Single mutations in a minibinder against RNA polymerase subunit Rpo11

The target is the archaeal DNA-directed RNA polymerase subunit Rpo11.

Target sequence: MKEDTSFRVISKGKDYIWVEVINYDNTILRPLVEEIANDPMVLESRYNIEHPTLDNPKIYIRVKEGKPQAAIKRAMRKLEKTFEDLENEVKKSLQ

Starting minibinder sequence: LNIGFLKLLLKVINRRLIQLFKMMIQFRKAIKAAGGDDDDDDDDDDEEEEARLRKRRRMLEEE

Structure prediction before any mutation:
């Protein structure tokens, strides 16, 4: 059985967050990190895996305004929208 | 085009959406645990997000 992806907050402040990603799936994590980096409120983002088979990835985010965790939530919602749009297009092709 | 391929593509898309829903749930849990008294949700997003979470939970139950 495959375990679900989860998160651990390493450190959090008013304008930054460090998050460890547990049981990551790079198929979804790479696009998520790209969406975070594209967010206009994100001043700095770092994505680091020192040993891909041994270590969990860590994501660092610092924002210029708002909550740092909100940037991650926005990125997830943007990915969801992308997949939903694709789903609708495929469903149209099946009709 | 090939109906079998399109149906397979729908399954892949559905698994990615379920993955994202589960990740959002786990992320919100991790933030709550780390912040304690810090409510990170904005008012303008709460109602929409709750509806989306409810929809995604139903998708998880399809198994």
């Amino acid at each position: 059985m495959k375990e679900d992806t989860s998160f651990r907050v390493i450190s959090k402040g008013k304008d930054y967050i460090w998050v460890e990603v547990i049981n990551y799936d790079n198929t979804i994590l790479r696009p998520l990190v790209e969406e975070i980096a594209n967010d206009p409120m994100v001043l700095e983002s770092r994505y680091n895996i020192e040993h891909p088979t041994l270590d969990n990835p860590k994501i660092y985010i610092r924002v210029k305004e708002g909550k740092p965790q909100a940037a991650i939530k926005r990125a997830m919602r943007k990915l969801e929208k992308t997949f939903e749009d694709l789903e609708n297009e495929v469903k149209k092709s099946l009709q | 085009l090939n109906i079998g391929f399109l149906k397979l593509l729908l399954k892949v898309i559905n698994r990615r959406l379920i993955q994202l829903f589960k990740m959002m749930i786990q992320f919100r849990k991790a933030i709550k645990a780390a912040g304690g008294d810090d409510d990170d949700d904005d008012d303008d997003d709460d109602e929409e997000e709750e509806a989306r979470l409810r929809k995604r939970r139903r998708m998880l139950e399809e198994e």

Every statement about binding rests on a predicted score for a modelled interface, so structures and outcomes alike are computed rather than measured.

1. The mutation K29R, in the binder's first helix, leaves predicted binding about the same. Neither lysine nor arginine keeps a steady contact with the target here, and the positive charge is conserved. The starting design remains the parent sequence, the best so far and the one on which the next mutation is made.

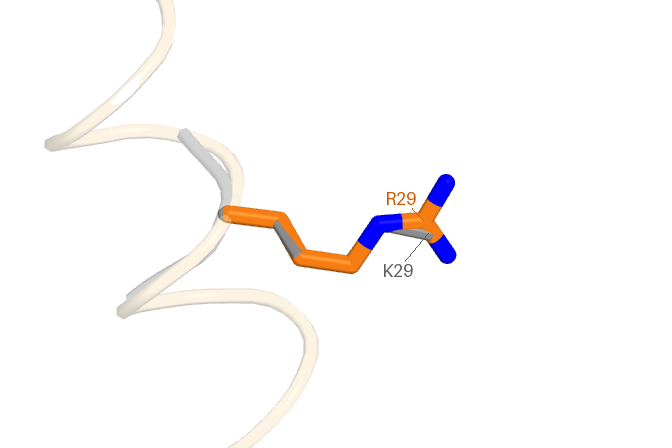
K29R, with the old side chain in gray and the new in orange; target residues, blue in the close-ups, are too distant to appear here. Here and below, any dashes link polar atoms that lie close in one sampled model; the text counts only contacts that most of the models share.

2. With L9I, also in the first helix, predicted affinity is essentially unchanged, and leucine stays. Leucine rests against the target's V90, whereas isoleucine only grazes it, which suggests that this contact contributes little.

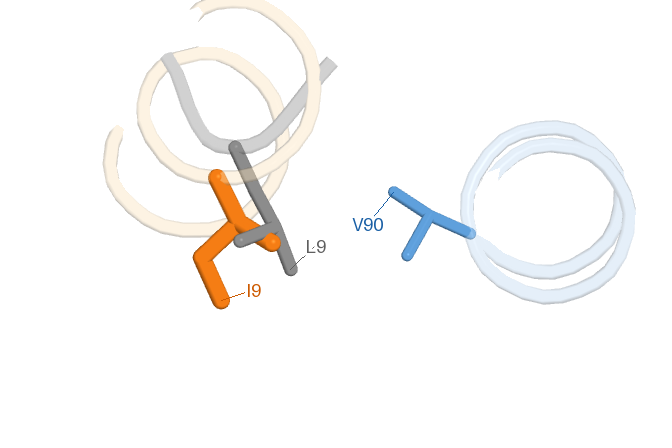
L9I beside the target's V90.

3. Computed binding goes up with R52K, in the second helix. Like arginine, lysine forms a salt bridge with the target's E80 while lying near the like charge of its R77. Elsewhere, the binder's L20 trades target F83 for M76, and binder Q26 and F27 lose target F7 and M76, respectively. Lysine may fit more comfortably between the opposing charges, although the contacts give no clear explanation. R52K enters the parent sequence.

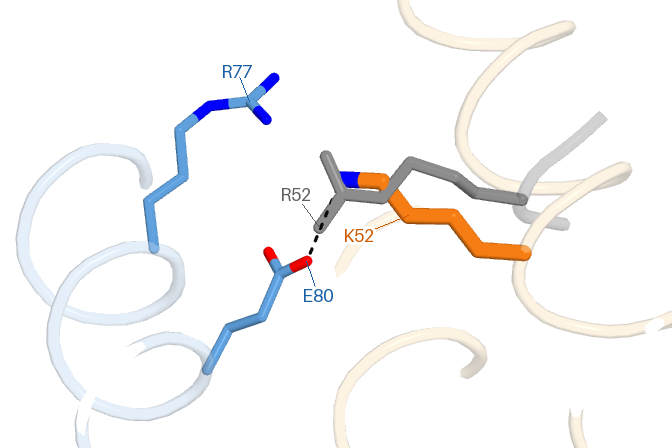
R52K with the target's R77 and E80, the old binder superimposed on the new pose.

4. G36F, in the binder's loop, is level with the parent sequence by the score. Phenylalanine reaches the target's K12, where glycine has no stable partner. Leaning on a flexible lysine apparently adds little, and the mutation is not kept.

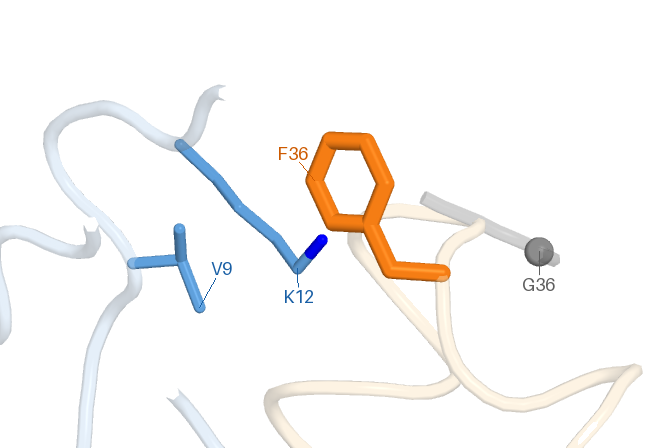
G36F near the target's V9 and K12.

5. Shortening a first-helix side chain with L6A makes no appreciable difference to computed binding. Leucine touches V90, S93 and L94 on a target helix; alanine retains only L94, with which the binder's L10 loses contact. This end of the interface seems tolerant of reduced packing, but the parent sequence keeps L6.

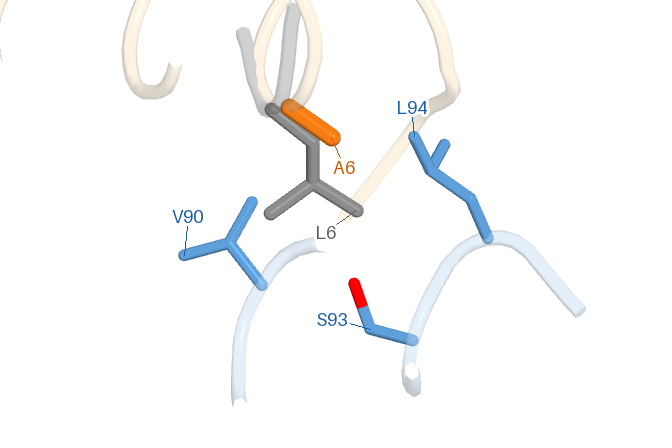
L6A with the target's V90, S93 and L94.

6. Predicted affinity holds steady after K55R, in the second helix. Neither side chain engages the target consistently. A salt bridge appears between binder D41 and target K73 without evident benefit, and the mutation is set aside.

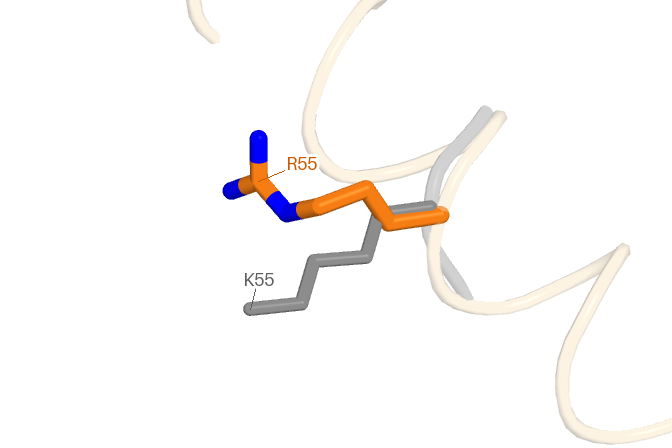
K55R, with no target residue near enough to draw.

7. L9V gives predicted binding comparable to that of the parent sequence and is not adopted. Valine, like isoleucine, scarcely reaches the target's V90. Both β-branched replacements loosen this contact without penalty, supporting the inference that binder position 9 is peripheral.

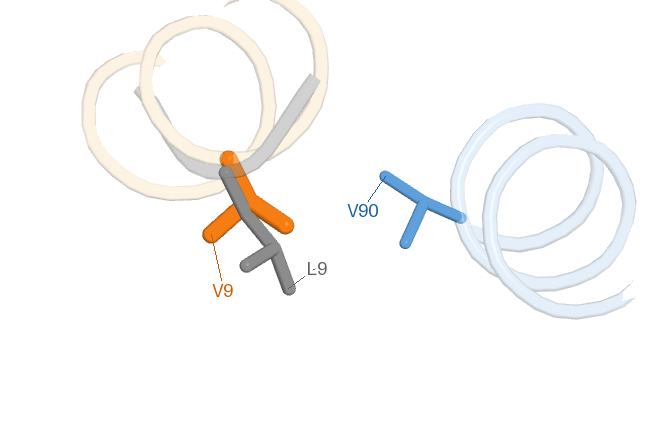
L9V beside the target's V90.

8. With R56Y, in the second helix, predicted affinity decreases. Arginine forms a salt bridge with the target's E87, whereas tyrosine hydrogen-bonds to its E80 and E84. Packing shifts as well: binder L10, F21 and K22 lose contact with target L94, E80 and D4, respectively, while binder Q26 and F27 regain target F7 and M76. A neutral hydroxyl is probably a poor substitute for a positive charge along this acidic stretch of helix, and R56 is retained.

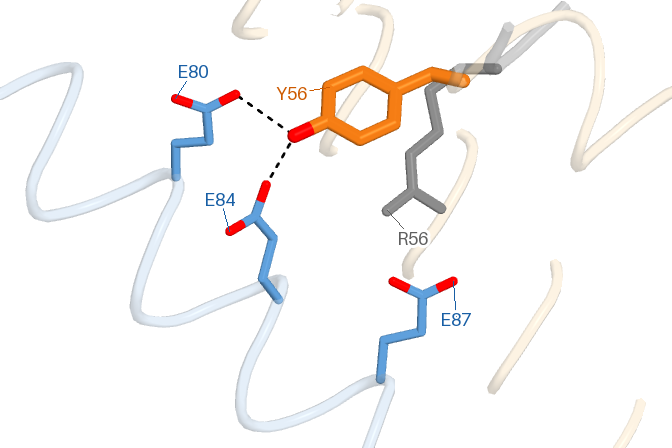
R56Y with the target's E80, E84 and E87.

9. F27Y, in the first helix, moves computed binding neither up nor down appreciably. Both rings lie against the target's F7, Q69 and I72. Tyrosine exchanges target K73 for M76 and hydrogen-bonds to the backbone of Q69, while binder D45 gains a salt bridge to K73. The hydrogen bond may only repay the cost of taking the hydroxyl out of water. Phenylalanine stays.

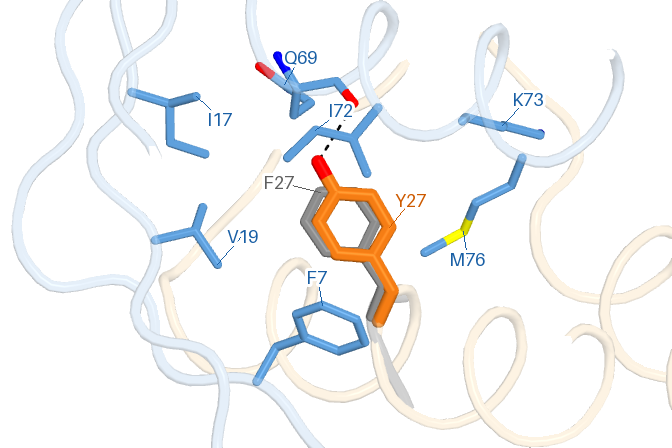
F27Y among the target's F7, I17, V19, Q69, I72, K73 and M76.

10. I31F, late in the first helix, roughly ties with the parent sequence by the score. Isoleucine meets only the target's Q69; phenylalanine also reaches its K12 and I17, and the binder's F27 now touches I17 too. The broader footprint brings no predicted advantage and is not carried forward.

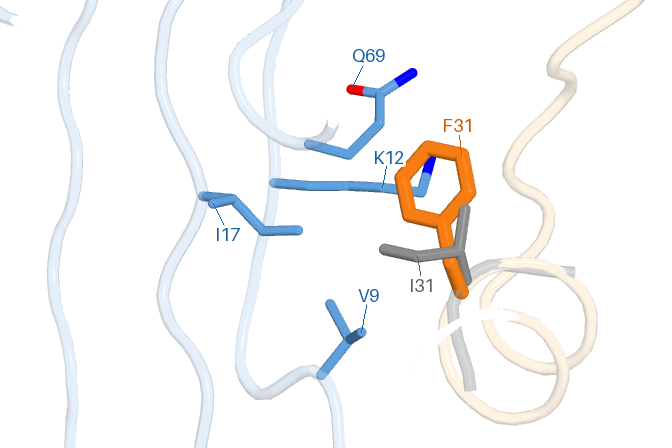
I31F with the target's V9, K12, I17 and Q69.

11. Predicted binding is weaker with A30L, in the first helix. Alanine sits against F7 on a target strand, and leucine extends to R8 and V9 of the target as well, while binder F27 regains target M76. Added contacts do not in themselves explain a loss, but a small residue may let the helix settle better against the strand. Alanine is kept.

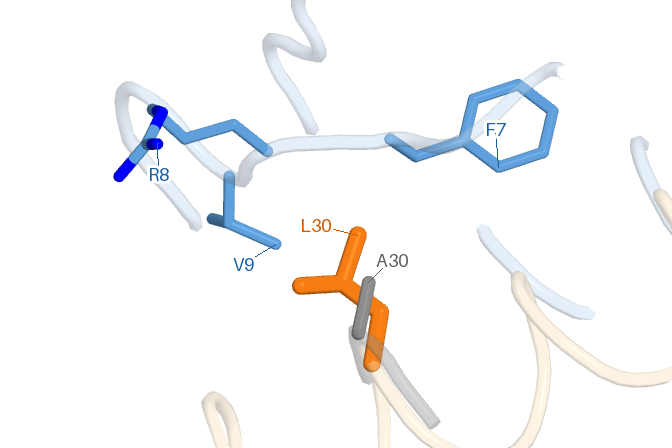
A30L against the target's F7, R8 and V9.

12. A34L, one helical turn further on, leaves predicted affinity much as it is. Leucine preserves alanine's contact with the target's V9 and adds its K12, which also forms a salt bridge with binder D38. There appears to be more room here than at binder position 30, but the parent sequence is unchanged.

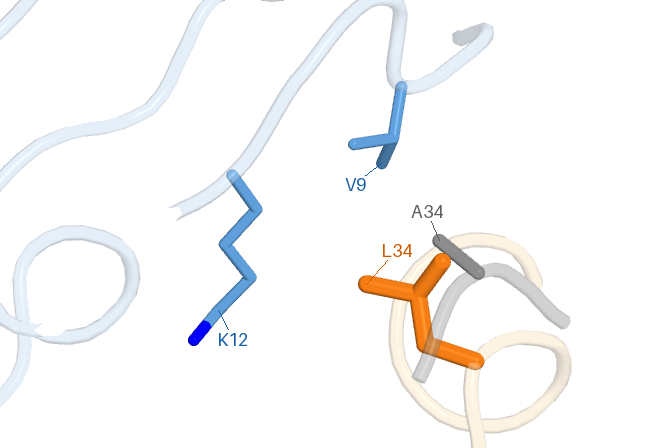
A34L near the target's V9 and K12.

13. D46L, in the second helix, is superior to the parent sequence by the score. Neither aspartate nor leucine makes a lasting contact with the target, so the effect is presumably indirect. In the first helix, binder L20, F27 and R28 gain packing against target F83, M76 and K73, respectively. Leucine favors helices more than aspartate does and removes a charge from a very acidic run, which may steady the binder's fold. D46L joins R52K in the parent sequence.

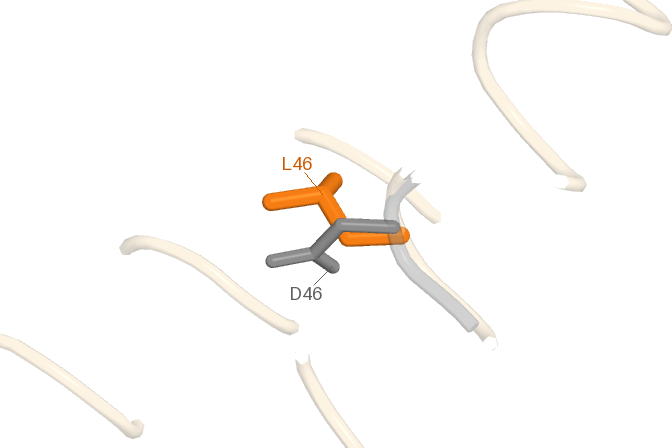
D46L, with no target residue within drawing distance.

14. Computed binding stays about level with R16L, in the first helix. Arginine lies against the target's T27 and F83, and leucine against its I28 and F83. In this parent sequence arginine seems to serve mainly as a packing surface, which leucine can also supply. The mutation is not kept.

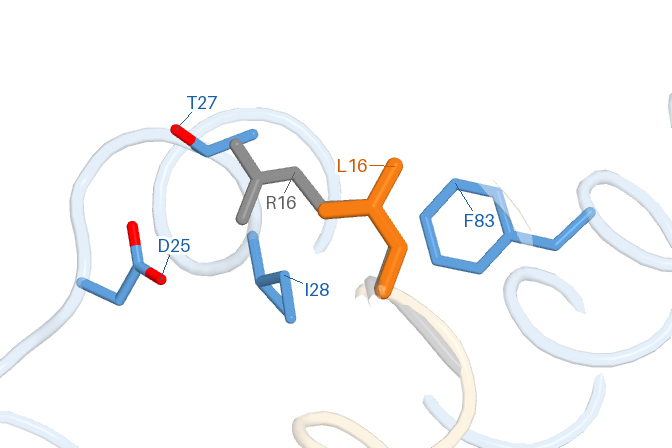
R16L with the target's D25, T27, I28 and F83.

15. After L20H, in the middle of the first helix, computed binding goes down. Leucine fills a largely hydrophobic patch formed by the target's I28, M76, L79, E80 and F83. Histidine hydrogen-bonds to the backbone of M76 but gives up I28 and F83. Nearby, binder I13 and L17 lose target F83 and E80, respectively, and binder M23 shifts from target T5 toward L32 and M76. A polar ring probably suits this patch poorly, and leucine remains.

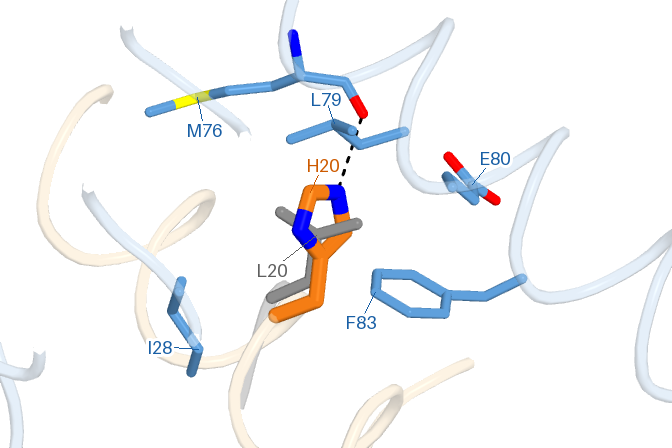
L20H among the target's I28, M76, L79, E80 and F83.

16. R28Q, in the first helix, makes predicted binding far weaker. Arginine lies against the target's K73, close to the positive charges of both that residue and R77. Glutamine keeps the K73 contact and removes the apparent repulsion, while binder R16 and M24 gain packing with target I28 and K73, and binder D38 pairs with target K12. These contacts do not account for the large loss. Arginine might help to organize the binder's own acidic segment, but that is conjecture. R28 is retained.

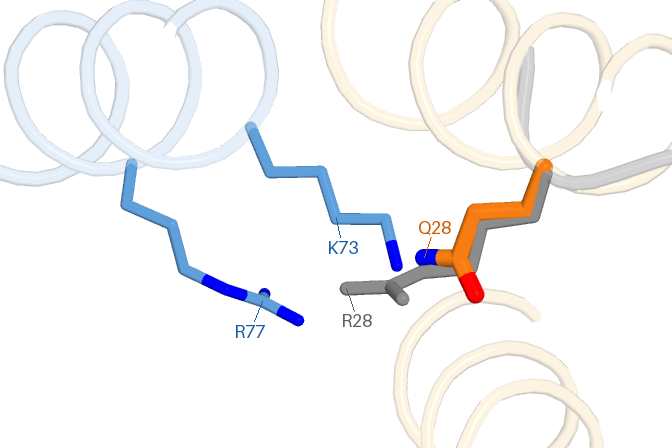
R28Q beside the target's K73 and R77.

The best design overall carries R52K and D46L. Its predicted binding is far stronger than that of the starting design, and its interface is modelled with confidence.

Final sequence: LNIGFLKLLLKVINRRLIQLFKMMIQFRKAIKAAGGDDDDDDDDDLEEEEAKLRKRRRMLEEE

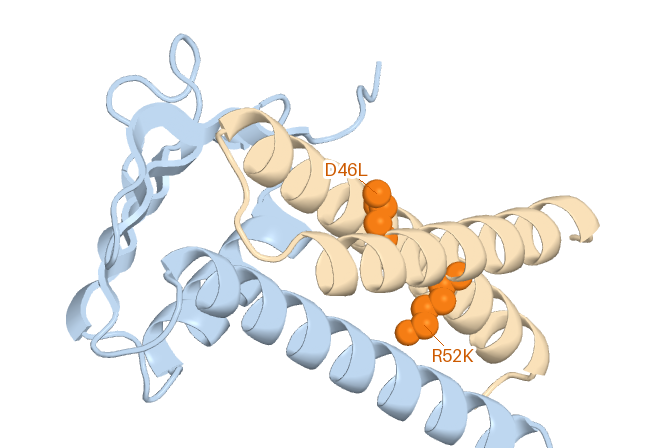
The final complex, with the target in pale blue, the binder in pale orange and the side chains changed by D46L and R52K as orange spheres.

The predictions favor a binder that lays a hydrophobic helical face along this target. At its center, binder L20 meets target I28, M76, L79 and F83, and is better nonpolar than replaced by histidine. The binder's I13, L17, M23 and M24 flank it in the model, although none is tested. At binder position 27, either phenylalanine or tyrosine serves against target F7, Q69 and I72. Around this core, the favored binder residues are lysine at 52 and arginine at 56, facing target E80 and E87, and a small alanine at 30. Arginine at 28 and leucine at 46 are also preferred, for reasons that their direct contacts leave open.

The predictions argue against a polar ring at binder position 20, added bulk at 30, and the neutral replacements tried at 28 and 56, even where a charge looks repulsive. They are indifferent to lighter packing at binder positions 6 and 9 and to larger side chains at 31, 34 and 36, so extra contact alone is a poor guide to predicted affinity.